Biochemist: The site on NADP-reducing hydrogenase subunit HndB, from Anaerolineae, mixes glutamates with lysines and arginines across helices, strands and loops. How does an antibody Fv complement opposite charges so close together?

The target: MDRIRSLDDLKKAKDSALQKEREEAEKHRFQVRVSLGSCGIAVGAAETFEALERLIVEKEANGVLLKKVGCIGLCSLEPVIQVAETDRPQVTYGKVTPAVARRIFAEHIEKGLVVQEFVVEKI

The starting Fv: VH: EVKLVESGGGLVQPGGSLKLSCAASGIDFSKTSMSWVRQTPEKRLEWVAYIRGVSGDTYYPDTVKGRFTISRDNAKNSLYLQMSSLRSEDTAMYYCARIPSPFGSPRDKYVWGAGTTVTVSS VL: DIQMTQSPSSLSASLGGKVTITCKASQDIGDRLAWYQHKPGKGPRLLIQYASTLQPDIPSRFTGSGSGRDYSFSISNLEPEDIAIYYCLQYFDDYTFGGGTQLEIK

In silico complex, binder last:
Amino acid sequence: MDRIRSLDDLKKAKDSALQKEREEAEKHRFQVRVSLGSCGIAVGAAETFEALERLIVEKEANGVLLKKVGCIGLCSLEPVIQVAETDRPQVTYGKVTPAVARRIFAEHIEKGLVVQEFVVEKI
Amino acid sequence: EVKLVESGGGLVQPGGSLKLSCAASGIDFSKTSMSWVRQTPEKRLEWVAYIRGVSGDTYYPDTVKGRFTISRDNAKNSLYLQMSSLRSEDTAMYYCARIPSPFGSPRDKYVWGAGTTVTVSS
Amino acid sequence: DIQMTQSPSSLSASLGGKVTITCKASQDIGDRLAWYQHKPGKGPRLLIQYASTLQPDIPSRFTGSGSGRDYSFSISNLEPEDIAIYYCLQYFDDYTFGGGTQLEIK
């Protein structure tokens, strides 16, 4: 079994991961994370993800990186998404139905205007 | 390398019609939104038409709405601008362009052609 | 309709110097602002998008800043190749170009 065998090997692995993350940020102005734990799936988070996926294709939004993430401990607020724009604070939204996701895309992603009605505590 | 090459410009009388063409290469044309932008003799830049790649939806400013029609042929990687009811104020250099969107990748190629001249004169 | 007021309309500066051009939008445009360079016989060249993001292969002596309604563009260490007309473009709602700035170098 190959392993990291020294503090130098661990540092090299960390530095490589940080460089890759910087490179992805240069390709994408936005990162959108959809929580797809069991709580979210039960209340339609998969449909929310699919709505965003269709919007990205339809609007040719190649500056938006859409990710699936696990549950973040906010089950009562699901479906939950997180929107991060380069050089701006991340915003967490709750109770994001497909219709709310389309509105967040149109206002926050397209126009830079946070949709305050659905904001949850910023993390 | 992304290249956009316009053609079809010329001299036309007021009230006339003209169809501009743009040949695109080096991009995934069918998934790329495209624009026509003109530069007037006074060196002002004015957007005149926009067409989405995927949906095919079209958009125009009020100054040309109803007179200009943007279209595309994805099989030929070609963009078109049909102009009708031309006026002297439509005299300009017309550019085929890919211009930024509110959510586009900073790494994308946003390029313009060299332009084709339209002169509307009696 | 969003209006863009670009200033100045022309300017003249010395080689190696620095110039600044401004654009003011009629409303907040959420940093959806680009800067273009236009030389005769060629299509406009995109220099900056998102108010401050330099395009690939554009020299770092070109810079952009601002937010909301007020945006600035600067060229430092001026070179003869910088003679051009410069335009801002808002792409927040439809598209509006600034009136342009002719740069001359003495």

Structural biologist: These structures and outcomes are model predictions, with no experimental test behind them. Numbering is sequential along each chain. Antibody residues carry VH or VL, and all others are the target's. Each trial builds on, and is compared with, the best design so far.

Biochemist: What's the verdict on VH Pro106→Glu + VL Tyr50→Asp?

Structural biologist: Unfavorable: much weaker predicted binding. The proline in CDR-H3 rests against Lys27, and the tyrosine in CDR-L2 against Arg29. Acids look complementary, yet the model cannot place the mutant reliably. Losing either ring might be responsible.

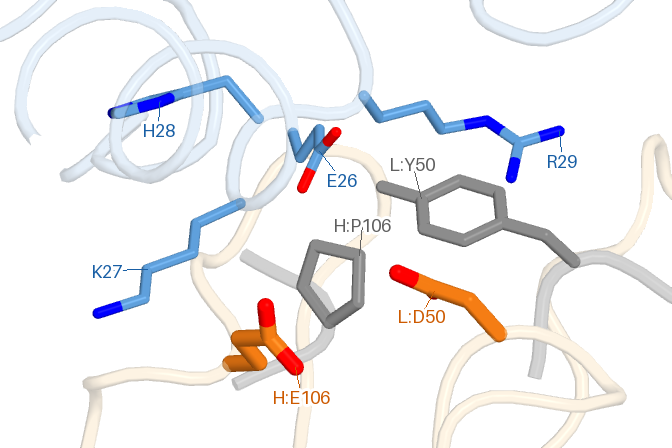
VH Pro106→Glu + VL Tyr50→Asp near Lys27 and Arg29, with old side chains gray, new ones orange and target residues blue. The close-ups each come from a single predicted structure, whose polar contacts are dashed; the description keeps to bonds found in a majority of the models.

Biochemist: I can only afford improvements. Does VH Lys31→Tyr + VH Arg107→Tyr qualify?

Structural biologist: It doesn't; predicted binding drops. VH position 31, in CDR-H1, still only grazes Glu60, and VH position 107, in CDR-H3, still leans on Lys27. The contacts don't explain the drop, though removing two positive charges may matter.

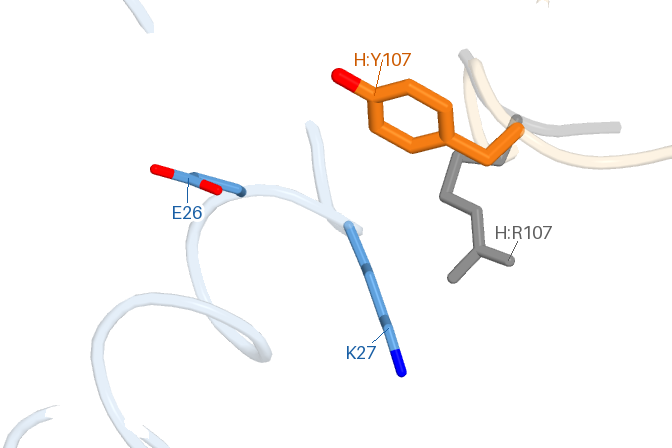
VH Arg107→Tyr beside Glu26 and Lys27.

Biochemist: What's the likely effect of VH Asp108→Asn + VL Gly30→Gln?

Structural biologist: Likely no real change. VH Asn108 preserves CDR-H3's hydrogen bond to Asn62. In CDR-L1, where glycine only brushes Arg88, glutamine hydrogen-bonds to it and meets Gly112, without net benefit for the pair.

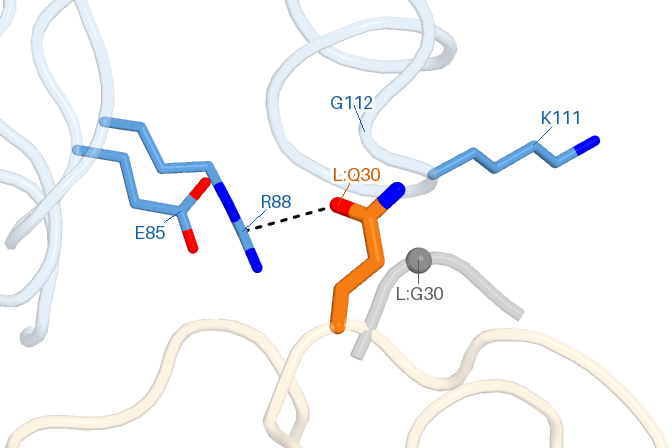
VL Gly30→Gln near Arg88 and Gly112.

Biochemist: Is VH Lys31→His + VL Tyr50→Phe enhancing, neutral or detrimental?

Structural biologist: Enhancing, the model says, so both carry forward. VH position 31 remains marginal to Glu60, and the VL ring still lies against Arg29, an arrangement that needs no hydroxyl. These unchanged contacts neither explain the gain nor credit either mutation.

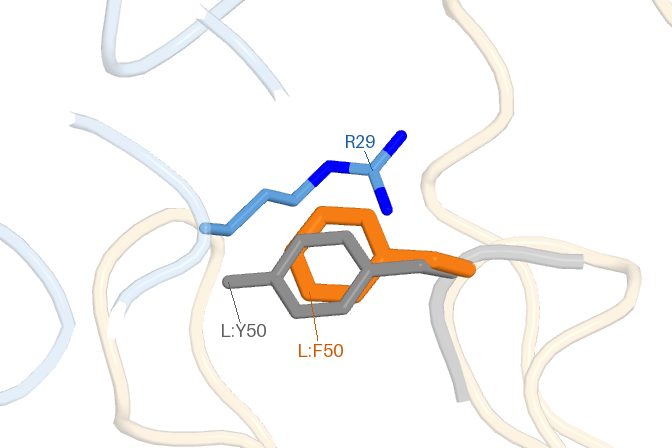
VL Tyr50→Phe beside Arg29.

Biochemist: How does VH Val54→Ile fare?

Structural biologist: Unfavorably, with weaker computed binding. This CDR-H2 residue keeps its packing and backbone hydrogen bond with Glu60 and now reaches Val57 too. Perhaps the extra bulk fits awkwardly, but no lost contact accounts for the result.

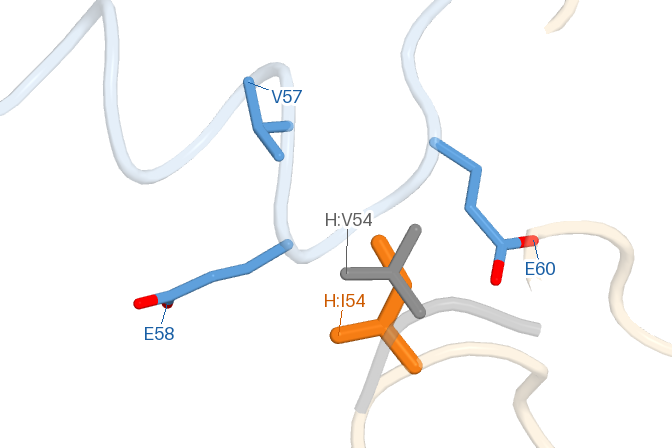
VH Val54→Ile near Val57, Glu58 and Glu60.

Biochemist: Is VH Arg107→Asn worth paying for?

Structural biologist: No; expected binding falls. In the best design so far, the arginine packs against Glu26 and Lys27 and forms a salt bridge with Glu26. Asparagine retains only the Lys27 contact. A long, positive side chain probably suits this spot, consistent with the earlier tyrosine result.

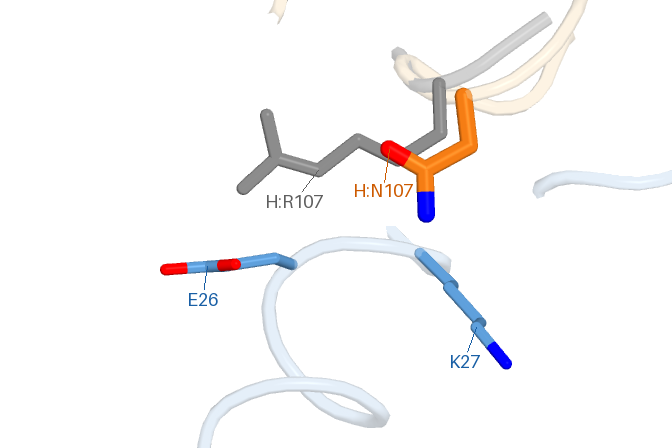
VH Arg107→Asn beside Glu26 and Lys27.

Biochemist: What should I expect from VH Asp108→Leu?

Structural biologist: Probably about the same binding. Leucine cannot make the side-chain hydrogen bond to Asn62, while Glu60 trades its bonds with VH Ser33 for bonds with VH Ser55. The Asn62 bond seems dispensable, or the rearrangement compensates.

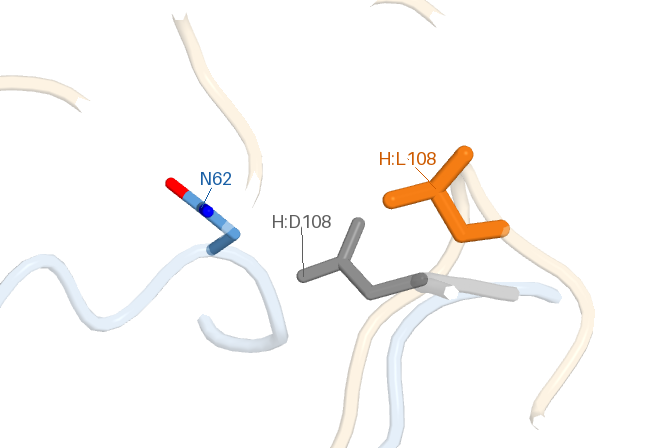
VH Asp108→Leu near Asn62.

Biochemist: How would you classify VL Gly30→Asn?

Structural biologist: Enhancing in the predictions, and it is kept. Glycine hardly reaches Arg88 or Lys111. Asparagine hydrogen-bonds to Arg88 through its backbone and to the backbone of Lys111 through its side chain, while VH Phe103 gains contact with Ile109. The shorter amide may fit better than glutamine, though that appeared only in a pair.

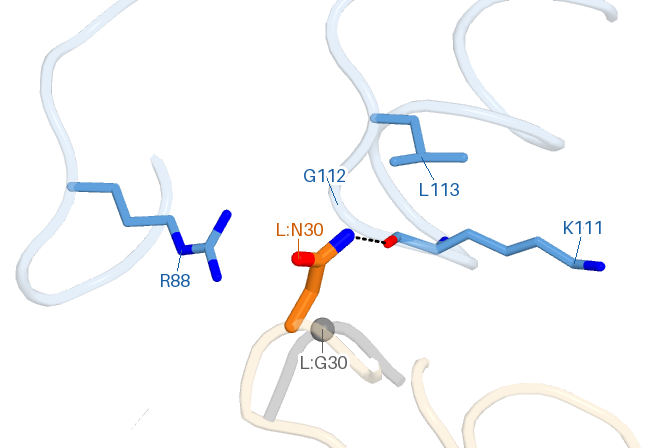
VL Gly30→Asn near Arg88 and Lys111.

Biochemist: What's the call on VL Arg32→Lys?

Structural biologist: Unfavorable: modelled binding weakens. Despite positive neighbors Arg29 and Arg88, this CDR-L1 arginine forms a salt bridge with Glu85, hydrogen-bonds to the backbones of Ile109 and Glu110, and lies against Lys111. Of those attractions, lysine keeps only the salt bridge, and some CDR-H3 contacts disappear too. Charge alone apparently cannot replace arginine's branched set of hydrogen-bond donors.

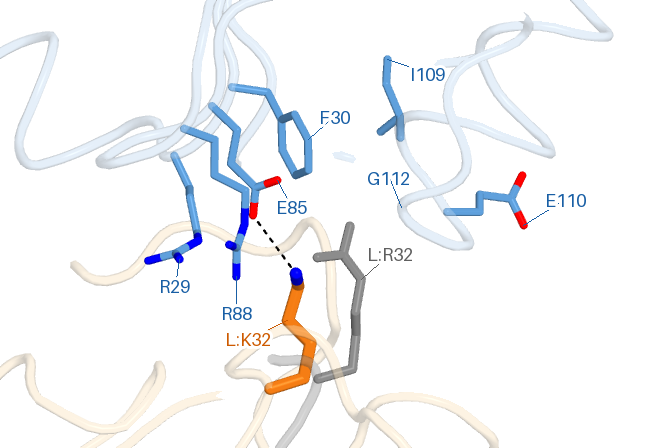
VL Arg32→Lys near Glu85, Ile109 and Glu110.

Biochemist: Does VH Ser105→Trp + VL Thr53→Ala earn a place in my budget?

Structural biologist: It doesn't; predicted binding falls sharply. The CDR-H3 serine hydrogen-bonds to the backbone of Lys27 and touches Asn62. Tryptophan adds contact with His28 but loses that bond, and VH Phe103 loses its backbone bond to Asn62. The CDR-L2 mutation removes only a faint Arg29 contact. I suspect the bulky ring disturbs CDR-H3, but this pair cannot prove it.

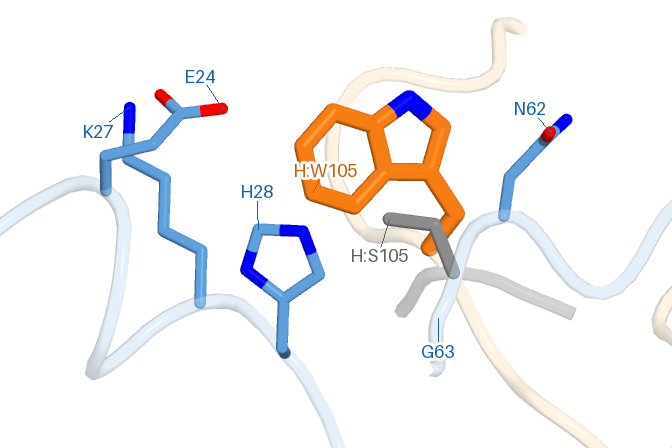
VH Ser105→Trp near Lys27, His28 and Asn62.

Biochemist: What is VL Phe92→Tyr likely to do?

Structural biologist: Likely little to binding. Either ring in CDR-L3 sits against Lys111. The tyrosine variant adds a hydrogen bond there, but through its backbone, so the hydroxyl appears to offer nothing.

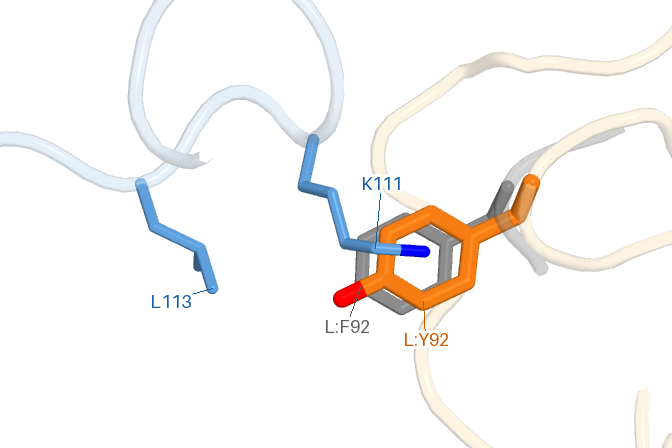
VL Phe92→Tyr beside Lys111 and Leu113.

Biochemist: Enhancing, neutral or detrimental for VH Thr32→Glu?

Structural biologist: Detrimental, by prediction. The CDR-H1 threonine skims Glu60, whereas glutamate makes no lasting contact, possibly because the two acids repel. Elsewhere, VH Pro102 leaves Glu110, and VL Asn30 shifts its side-chain bond from the backbone of Lys111 to that of Glu110.

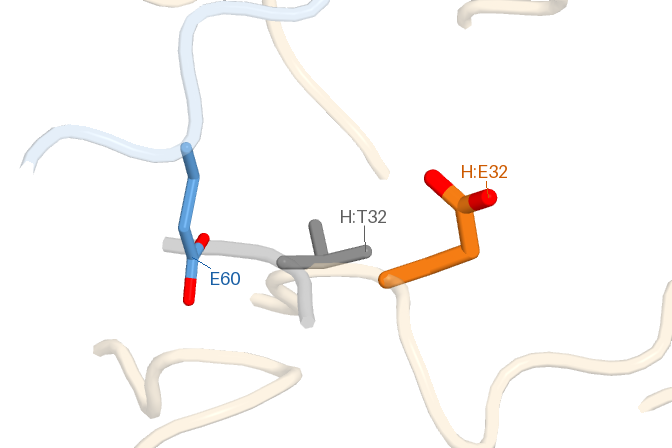
VH Thr32→Glu near Glu60.

Biochemist: And the verdict on VH Arg98→Pro?

Structural biologist: Unfavorable: weaker binding is expected. This arginine at the base of CDR-H3 only grazes Asn62. Proline loses that touch, and both VH Pro106's packing with Lys27 and VH Arg107's with Glu26 vanish. Proline restricts the backbone, so it may reshape the loop.

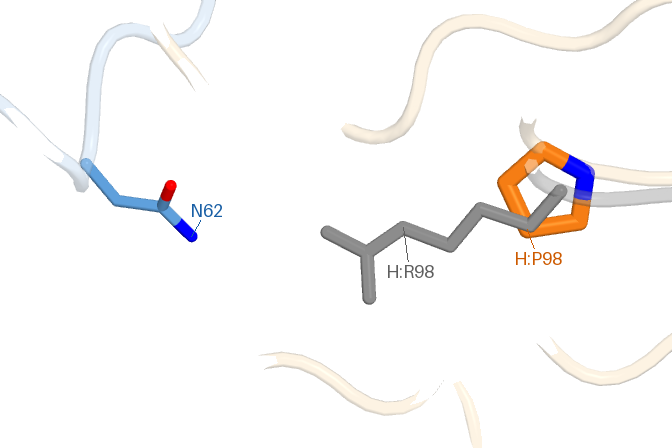
VH Arg98→Pro near Asn62.

Biochemist: Would VL Arg32→Asn qualify as an improvement?

Structural biologist: No; computed binding drops steeply. Short, neutral asparagine holds none of arginine's contacts, including the Glu85 salt bridge that lysine preserves. VL Asn30 also loses its bond to Lys111, though it finds others. Together, the two substitutions suggest that reach, charge and backbone bonding all matter here.

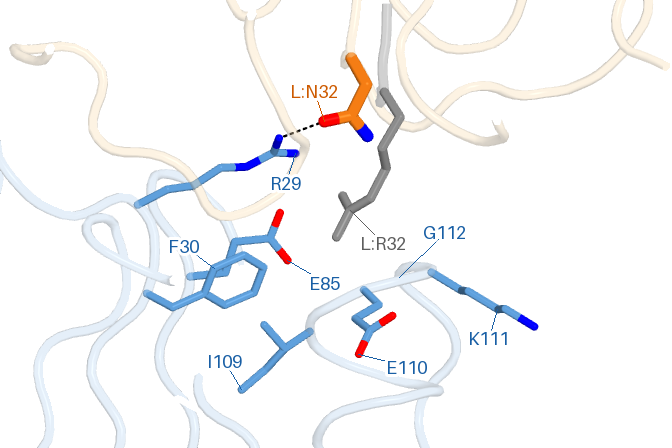
VL Arg32→Asn near Glu85, Ile109, Glu110 and Lys111.

Biochemist: What's the likely effect of VH Ser101→Thr + VH Phe103→Gly?

Structural biologist: Likely a gain in binding, and both CDR-H3 mutations stay. VH position 101 has no persistent contact either way. Glycine gives up the ring's packing against Lys59, Ala61, Phe105, Ile109 and Glu110 but keeps the backbone bonds to Asn62 and Gly63. Meanwhile, VH Arg52 settles against Lys59 and VH Val54 against Glu58. Removing bulk may let CDR-H2 seat better, although neither mutation is isolated.

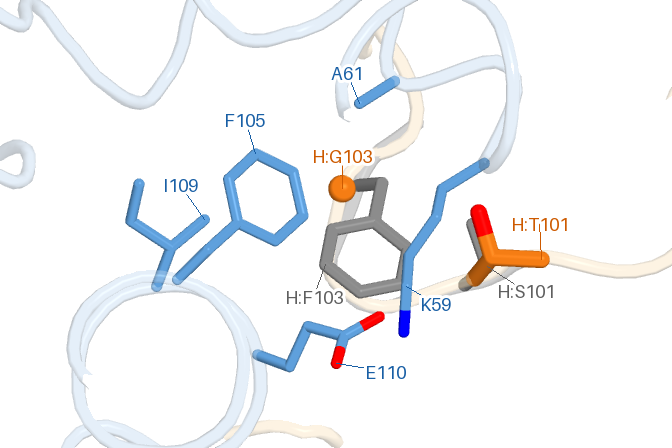
VH Ser101→Thr + VH Phe103→Gly near the target's Lys59, Ala61, Phe105, Ile109 and Glu110.

Biochemist: Which design is best overall?

Structural biologist: The one carrying VH Lys31→His + VH Ser101→Thr + VH Phe103→Gly + VL Gly30→Asn + VL Tyr50→Phe. It is predicted to bind far better than the starting Fv, with a confidently modelled interface.

Its sequence: VH: EVKLVESGGGLVQPGGSLKLSCAASGIDFSHTSMSWVRQTPEKRLEWVAYIRGVSGDTYYPDTVKGRFTISRDNAKNSLYLQMSSLRSEDTAMYYCARIPTPGGSPRDKYVWGAGTTVTVSS VL: DIQMTQSPSSLSASLGGKVTITCKASQDINDRLAWYQHKPGKGPRLLIQFASTLQPDIPSRFTGSGSGRDYSFSISNLEPEDIAIYYCLQYFDDYTFGGGTQLEIK

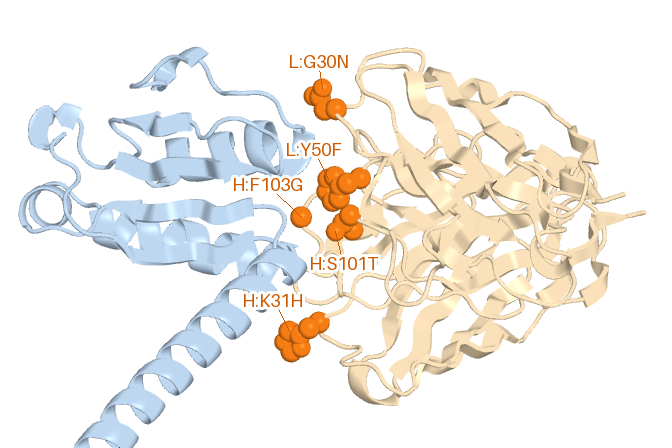
The final complex, with the target pale blue, the Fv pale orange and mutated side chains as orange spheres.

Biochemist: So what does this target want?

Structural biologist: The predictions favor hydrogen bonds to its backbone, supported by well-placed arginines. VL Arg32 spans Glu85 and the backbone of Ile109 and Glu110, while VH Arg107 pairs with Glu26. VL Asn30 links Arg88 and Lys111. In CDR-H3, VH Gly103 bonds to Asn62 and Gly63 without needing a side chain, and small, polar VH Ser105 bonds to Lys27.

Glu60 is held by VH Ser33, VH Gly53 and VH Val54. Rings at VH position 106 and VL positions 50 and 92 meet Lys27, Arg29 and Lys111, respectively, while VH position 108 is tolerant.

The predictions argue against replacing either key arginine, enlarging VH Val54 to isoleucine, or placing glutamate at VH position 32 or proline at VH position 98. Less certainly, since the evidence comes from pairs, they disfavor bulk at VH position 105 and acids in place of the rings facing Lys27 and Arg29.